The target was a TetR family transcriptional regulator from Actinomycetes. Its binding site lay in the C-terminal half of the chain, on several helices and adjoining loops that mixed nonpolar side chains with arginines and histidines.

Target sequence: MRADARANRDAILAAARTLYASDSVVPYSAVAAEAGVGIATLYRHFPTPDDLIEGLARDIAAQIRDICARRLEEMGTDPAAGWTGFAGDIAALRLGILFPHLFRGLSTDTLPRSIHDLREETFGAIDTVVDAARSAGLVRHDASTLQIHLGLSLLTRPTPEIVDQLVPGLTDWLIDVFLRGLRP

Starting design, a 68-residue minibinder: SEEDYQELLDIYYSGDLDKVVEYLKLFSFAEIKDLVDFAEANGEDDLAWLVENIVMFPGPDPDASKHR

Computed backbone of the complex, before any changes:
């Protein structure tokens, strides 16, 4: 893949991630505008909306994998800092908004194998970080990886703008409280 | 089917996440999309959200299940 074509593909995926991580329904064509590319360029990289959803799923999985690898390494030196950083990085992806958009964007009757494989890989990576945190005494044994995902997703839903202004860092504070509650 | 949706709804309101996850393992991806459509049609947007998240993140394998 040529470097300029790769840059356009990355810009499209970054734009899709931003738009689909919002509460708004986003037209397929709005992704081109957000990415700063022409509509023909969007169709060239992702001929159908399903192609875009599969590409976005791969992009999200790669980011999760990178987060997990970096934070596991950090946890080798400072488990609490690595775990807290992991939770913040995952929360910033807004998966609780993004996953419904991915689910809804698929028109097929069968979950594409590429998405099935990426789900399994992504779960494995996150579960490994959660297990490391559990082994370090940061997570009680009865807290499942799914429960932690759902909790972070609920804590990172958009808040009213006035609350963000009155309580700066509210989301970060809520994540800290949640992680303290997860301790044995 | 509508019967499958009603069972899911009953499990959801019982408040047992593990049972929701286990129940969803019985269905293909297409069937889970139908359950989500039923939930939205009946104003159960929170249930739809939960199912969508379970399926996309360490949920059941919707294409490997065999209904028993």
């Amino acid at each position: 893949m040529r470097a300029d074509a790769r840059a356009n593909r990355d810009a499209i995926l970054a734009a899709a991630r931003t738009l689909y991580a919002s509460d708004s329904v986003v037209p397929y064509s709005a992704v081109a505008a957000e990415a700063g590319v022409g509509i023909a360029t969007l169709y060239r990289h992702f001929p159908t909306p399903d192609d875009l959803i599969e590409g976005l799923a791969r992009d999200i999985a790669a980011q999760i994998r990178d987060i997990c690898a970096r934070r596991l390494e950090e946890m080798g030196t400072d488990p609490a800092a690595g775990w807290t950083g992991f939770a913040g990085d995952i929360a910033a992806l807004r998966l609780g908004i993004l996953f419904p958009h991915l689910f809804r964007g698929l028109s097929t009757d069968t979950l594409p194998r590429s998405i099935h494989d990426l789900r399994e890989e992504t779960f494995g990576a996150i579960d490994t970080v959660v297990d490391a945190a559990r082994s370090a005494g940061l997570v009680r044994h009865d807290a499942s990886t799914l429960q932690i995902h759902l909790g972070l997703s609920l804590l990172t839903r958009p808040t009213p703008e006035i609350v963000d202004q009155l309580v700066p860092g509210l989301t970060d504070w809520l994540i800290d409280v949640f992680l303290r509650g997860l301790r044995p | 089917s509508e019967e499958d949706y009603q069972e899911l709804l009953d499990i959801y309101y019982s408040g047992d996440l593990d049972k929701v996850v286990e129940y969803l393992k019985l269905f293909s991806f297409a069937e889970i999309k139908d359950l989500v459509d039923f939930a939205e049609a009946n104003g159960e947007d929170d249930l739809a959200w939960l199912v969508e998240n379970i399926v996309m993140f360490p949920g059941p394998d919707p294409d490997a299940s065999k209904h028993r």

All structures and effects on binding were computed, and none was measured. Substitutions were always in the binder, and residues numbered above 68 belong to the target.

The first variant combined Asp45Glu and Pro58Met in the binder's fourth helix. Asp45 had no steady target contact, while Pro58 rested on target Phe123. Predicted affinity rose. Glu45 stayed unengaged, but Met58 reached both Phe123 and Leu146, suggesting that a longer nonpolar side chain covered this patch better. Both substitutions were carried into the running best.

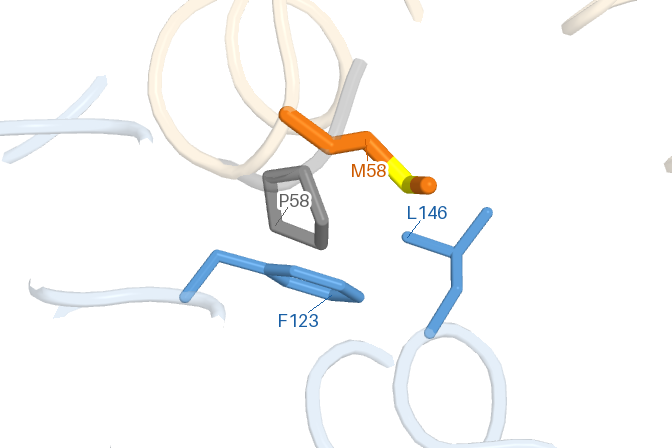
Pro58Met beside Phe123 and Leu146, with the old side chain gray, the new one orange and target residues blue. In every panel, a dashed line is a polar contact in that particular model; a bond that most other predictions lack is treated as absent in the text.

Leu26Glu, Phe38Leu and Glu52Gln followed. Of the old residues, only Glu52, in the fourth helix, engaged the target, lying against Pro100 and Phe103 and forming a salt bridge with Arg104. Predicted affinity was essentially unchanged, so the running best stood. Gln52 kept the packing and hydrogen-bonded to Arg104, which suggested that the charge was dispensable.

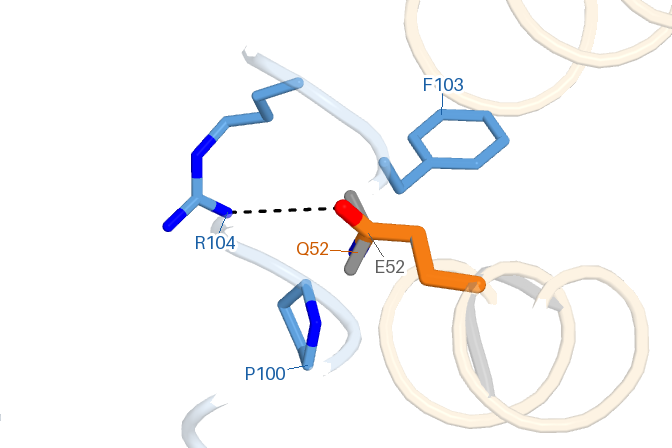
Glu52Gln with target Pro100, Phe103 and Arg104.

Glu52Gln was next joined by Val20Ile, at a position without steady contact, and Met56Ala. Met56, in the fourth helix, had nestled among Phe99, Leu102, Phe103 and Leu106. The variant was a far poorer predicted binder. Ala56 reached only Phe99, Gln52 made no bond to Arg104, and binder Phe57 lost Thr145 and Leu146. A methyl group probably left the hydrophobic patch underfilled.

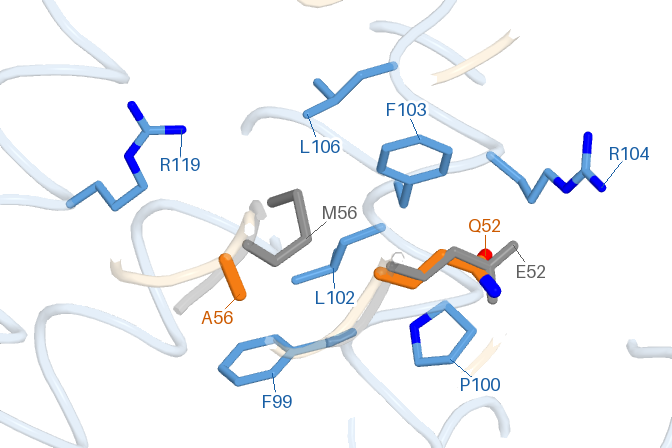
Glu52Gln and Met56Ala with target Phe99, Leu102, Phe103, Arg104 and Leu106.

Asn53Phe and Met56Tyr replaced a fourth-helix hydrogen-bond partner of His149 and the methionine on the Phe103 patch. The pair was computed to be strongly unfavorable. Phe53 spread over Phe99, Leu146, His149, Leu150 and Ser153 without the hydrogen bond, while Tyr56 missed Phe103 and Leu106. Binder Phe57 also lost Phe99, so the added rings may have disturbed existing packing.

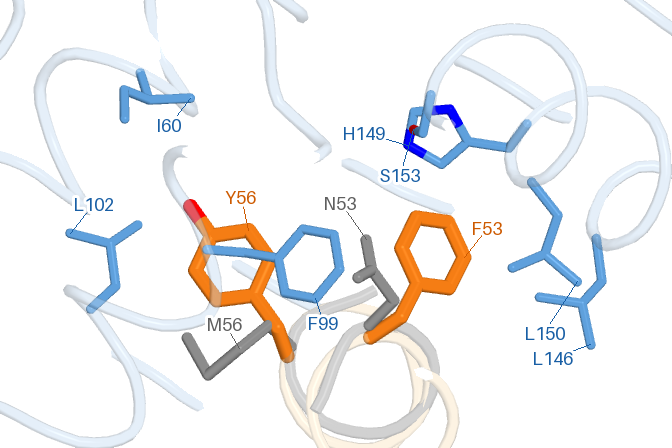
Asn53Phe and Met56Tyr with target Phe99, Leu102, Leu146, His149, Leu150 and Ser153.

Phe29Lys, in the third helix, replaced a ring lying on Phe103, Leu106 and Leu111, and came with Asn53Trp at the position facing His149. Predicted affinity fell sharply. Lys29 hydrogen-bonded to the backbone of Phe103, Leu106 and Thr108, and Trp53 packed broadly and bonded to Ser153. However, binder Lys33 lost its backbone bonds and Val36 left Phe103, so the new interactions may have come at the expense of better ones.

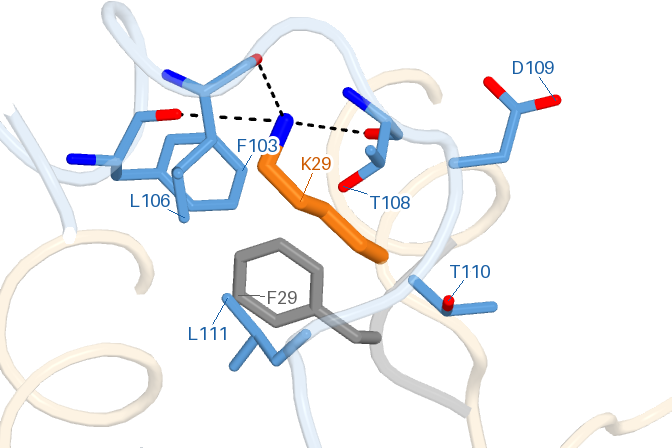
Phe29Lys with target Phe103, Leu106 and the stretch from Thr108 to Leu111.

Another variant carried Val36Glu, Met56Lys and Pro62Ala. Val36 had touched Phe103 from the third helix, Met56 had covered the same patch, and loop residue Pro62 had leaned on His116. These changes were expected to hurt greatly. No reliable binding arrangement emerged, so new contacts could not be assigned, although burying charges against a nonpolar surface was a plausible cause.

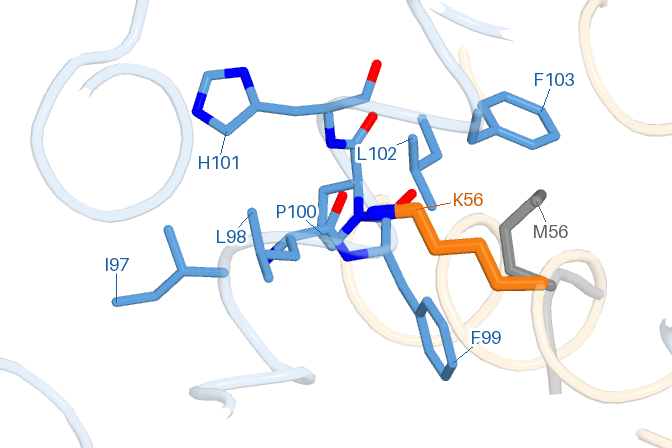
Met56Lys, laid onto the earlier design's pose, with target Phe99, Leu102 and Phe103.

Leu50Ile, Phe57Gln and Gly59Gln altered the fourth helix and the following loop. Leu50 had touched Leu150, and the Gly59 backbone had bonded to Arg119. Phe57 had sat among Phe99, Phe123, Ile126, Thr145, Leu146 and His149. The set was predicted to be very harmful. Gln57 hydrogen-bonded to His149 but otherwise kept only Phe99, Ile50 disengaged, and Gln59 merely rested against Arg119. An amide was probably a poor replacement for the ring in this largely nonpolar pocket.

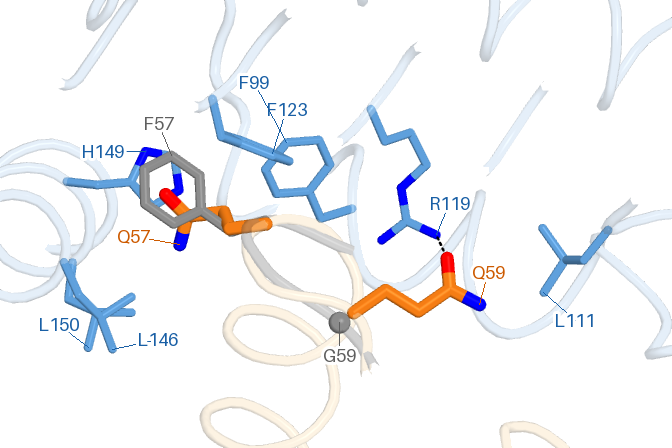
Phe57Gln and Gly59Gln with target Phe99, Arg119, Phe123, Leu146 and His149.

In the third helix, Lys33Met and Glu40Ala replaced a lysine bonded to the backbone of Phe103 and Leu106 and a glutamate paired with Arg104. Predicted affinity fell. Met33 lay against Phe103 and Thr108, and Ala40 had no steady contact. Nonpolar packing apparently did not repay the lost polar links.

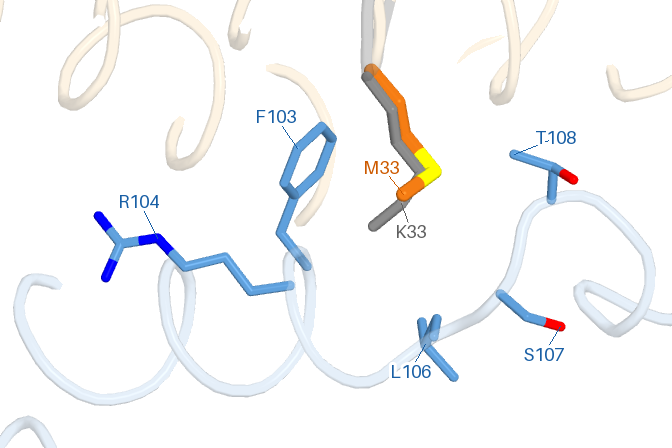
Lys33Met with target residues Phe103, Arg104 and Leu106 to Thr108.

Glu52Met, Met56Phe and Phe57Met changed the residues facing Arg104, the Phe103 patch and the Phe123 pocket, respectively. The combination was predicted to be harmless, but it did not replace the running best. Met52 packed along Arg104, and Phe56 kept the methionine's partners while adding Leu118 and a backbone bond to Thr122. Met57 touched Phe99, Thr122, Ile126 and His149, though neither it nor Met58 reached Phe123 or Leu146. Gains and losses may have cancelled.

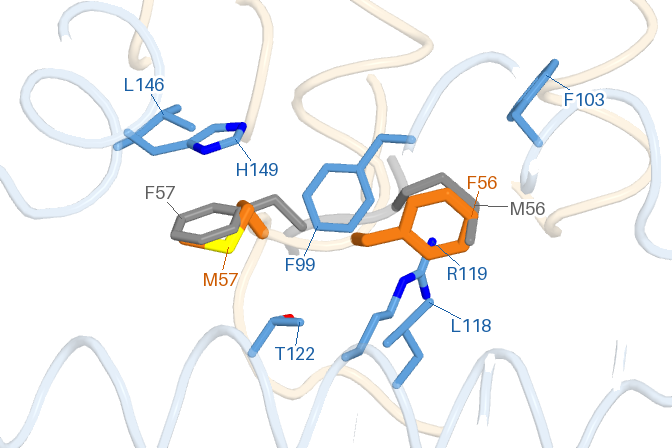
Phe57Met and Met56Phe with target Phe99, Phe103, Leu118, Thr122, Leu146 and His149.

Glu52Gln was then paired with Phe57Asp, changing the Arg104 salt-bridge partner and the ring in the Phe123 pocket. The result was a much poorer predicted binder, for which no dependable pose was found. Since Gln52 had been tolerated before, the likelier cause was a short, charged aspartate at a position suited to nonpolar bulk.

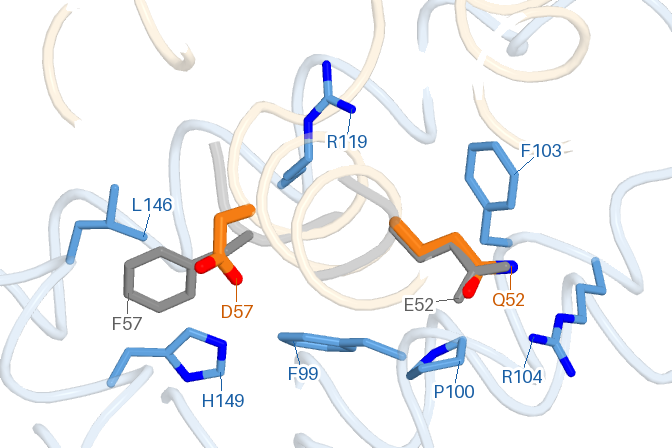
Phe57Asp and Glu52Gln, laid onto the earlier design's pose, with target Phe99, Arg104, Leu146 and His149.

Met56Ala and Phe57Leu shrank the neighbors occupying the Phe103 patch and the Phe123 pocket. This was computed to be unfavorable. Ala56 retained only Phe99, and Leu57 only Phe99 and His149. Both were still nonpolar, which suggested that reach mattered as well as hydrophobicity.

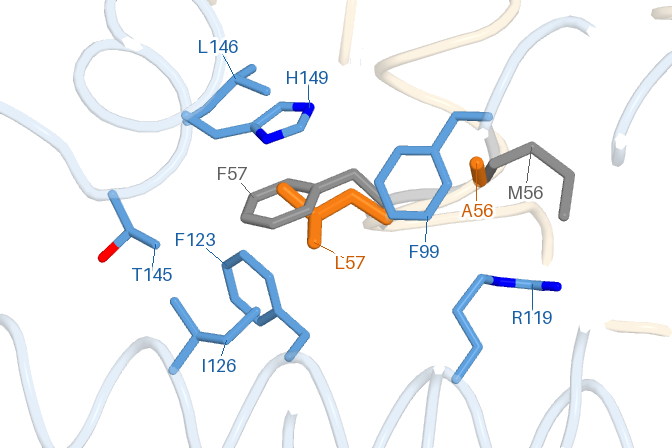
Phe57Leu and Met56Ala with target Phe99, Phe123, Ile126, Thr145, Leu146 and His149.

Pro60Met, at a loop residue whose backbone bonded to Arg119, was tried with Glu52Gln opposite Arg104. Predicted affinity hardly moved, and the running best stayed. Gln52 again hydrogen-bonded to Arg104. Met60 made its backbone bond to His116 instead, and Gly59 also released Arg119, in what appeared to be an even trade.

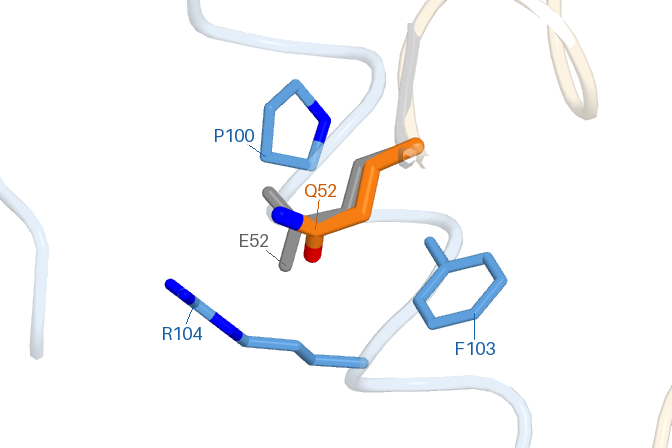
Glu52Gln beside target Pro100, Phe103 and Arg104.

Leu50Phe and Asn53Leu replaced the fourth-helix residues touching Leu150 and His149. They were expected to hurt. Phe50 kept Leu150, while Leu53 traded the His149 hydrogen bond for packing on Phe99, Leu150 and Ser153. Binder Trp49 and Ile54 lost Leu150 and Leu146, respectively. As with the aromatics at position 53, a larger nonpolar group may have fitted less well than the small amide.

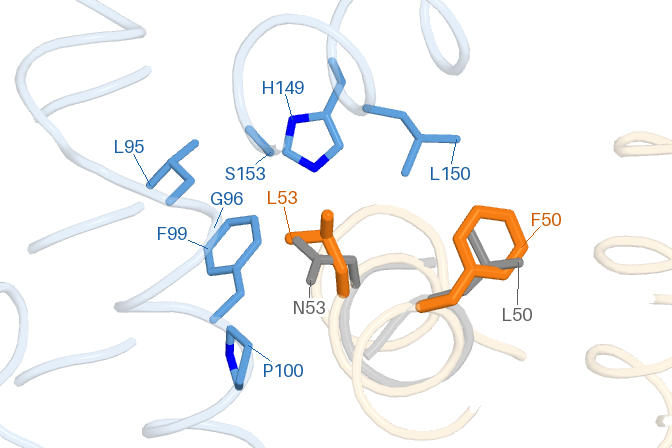
Asn53Leu and Leu50Phe with target Phe99, His149, Leu150 and Ser153.

Glu52Gln and Met56Ala, at the Arg104 salt bridge and the Phe103 patch, were also tested without Val20Ile. Predicted affinity fell. Ala56 again kept only Phe99, Gln52 lacked a bond to Arg104, and Phe57 lost Thr145 and Leu146. Given the tolerance of Gln52 elsewhere, the truncated methionine was probably responsible. The contacts did not explain the steeper fall with Val20Ile present.

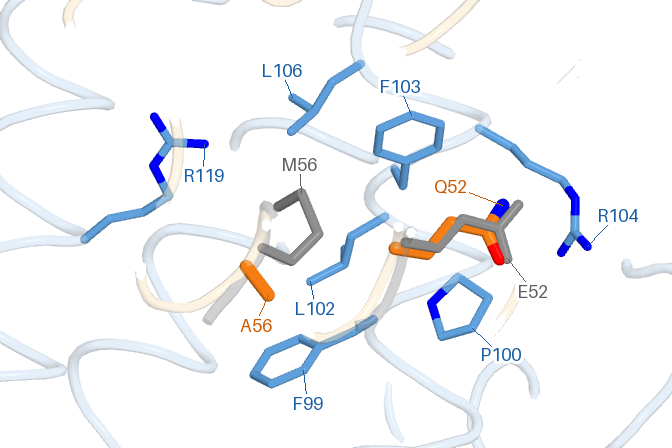
Glu52Gln and Met56Ala beside target Phe99, Pro100, Leu102, Phe103, Arg104 and Leu106.

Phe29Leu, Met58Lys and Asp63His came next. Phe29 had lain on Phe103, Leu106 and Leu111, Met58 had bridged Phe123 and Leu146, and loop residue Asp63 had formed a salt bridge with Arg113. The variant was a poorer predicted binder. Leu29 kept the same partners, but Lys58 lost Leu146 and His63 only grazed Arg113. Either loss could have contributed.

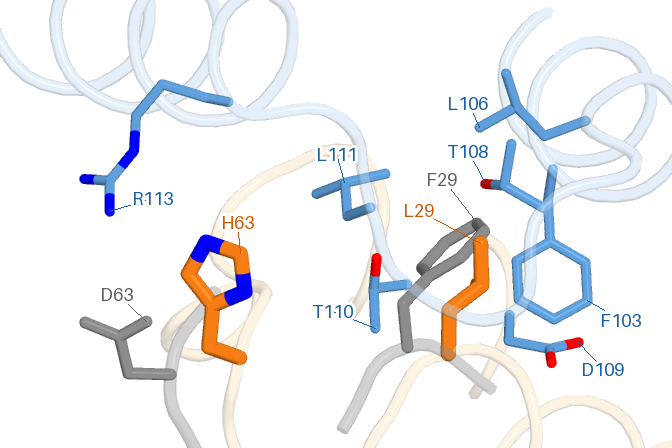
Phe29Leu and Asp63His with target Phe103, Leu106, Leu111 and Arg113.

Ile32Leu, at a third-helix contact with Phe103, was combined with Phe38Leu, which had no steady partner, and Pro60Met, at the backbone link to Arg119. The set was predicted to be helpful and became the running best. Leu32 stayed on Phe103, Leu38 remained unengaged, Met60 bonded through its backbone to His116, and Phe29 gained Thr108. Leu32 may have fitted better, since the other substitutions had appeared in neutral variants, but it was never isolated and the contacts did not clearly explain the gain.

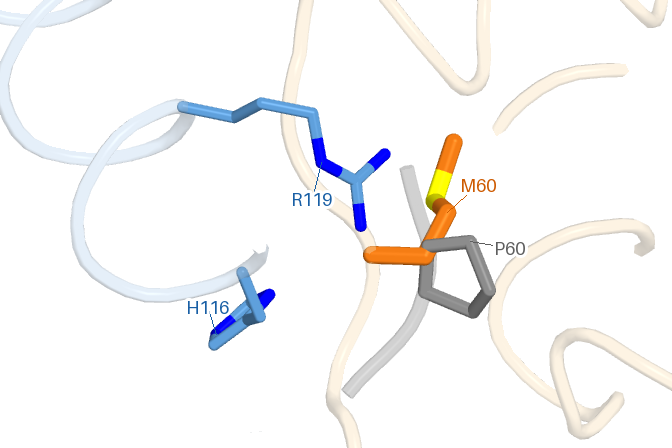
Pro60Met with target His116 and Arg119.

This design, carrying Ile32Leu, Phe38Leu, Asp45Glu, Pro58Met and Pro60Met, was the best overall. It was a far better predicted binder than the start, with a confidently modelled interface.

Final design: SEEDYQELLDIYYSGDLDKVVEYLKLFSFAELKDLVDLAEANGEEDLAWLVENIVMFMGMDPDASKHR

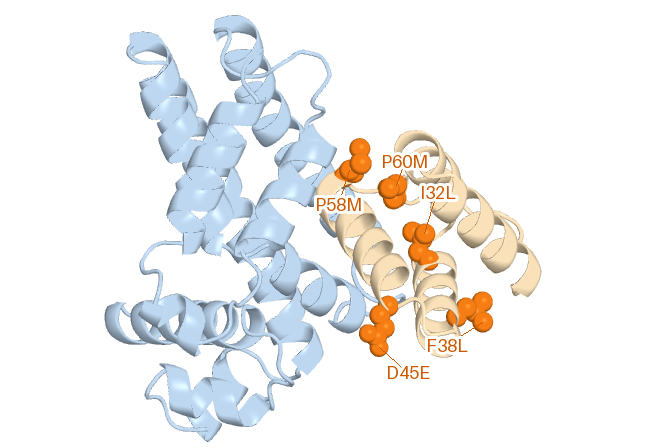
The final complex, with the target pale blue, the binder pale orange and side chains differing from the start as orange spheres.

Taken together, the predictions favored large nonpolar side chains at the center of the interface. Binder position 56 suited methionine, or possibly phenylalanine, against target Phe99, Leu102, Phe103 and Leu106. Position 57 suited phenylalanine in the pocket lined by Phe123, Ile126 and Leu146, with Met58 alongside. Phe29, Leu32 and Val36 further covered Phe103, while Leu17, Trp49 and Leu50 covered Leu150.

Around this core, the predictions favored a small polar Asn53 at His149, Lys33 against the target backbone, and Glu40 and Asp63 opposite Arg104 and Arg113, while position 52 tolerated glutamine or methionine. They argued against shrinking positions 56 or 57, placing charges on the nonpolar patches, or putting bulky hydrophobic groups at position 53. Because substitutions were always made in groups, these preferences for individual positions remained inferences.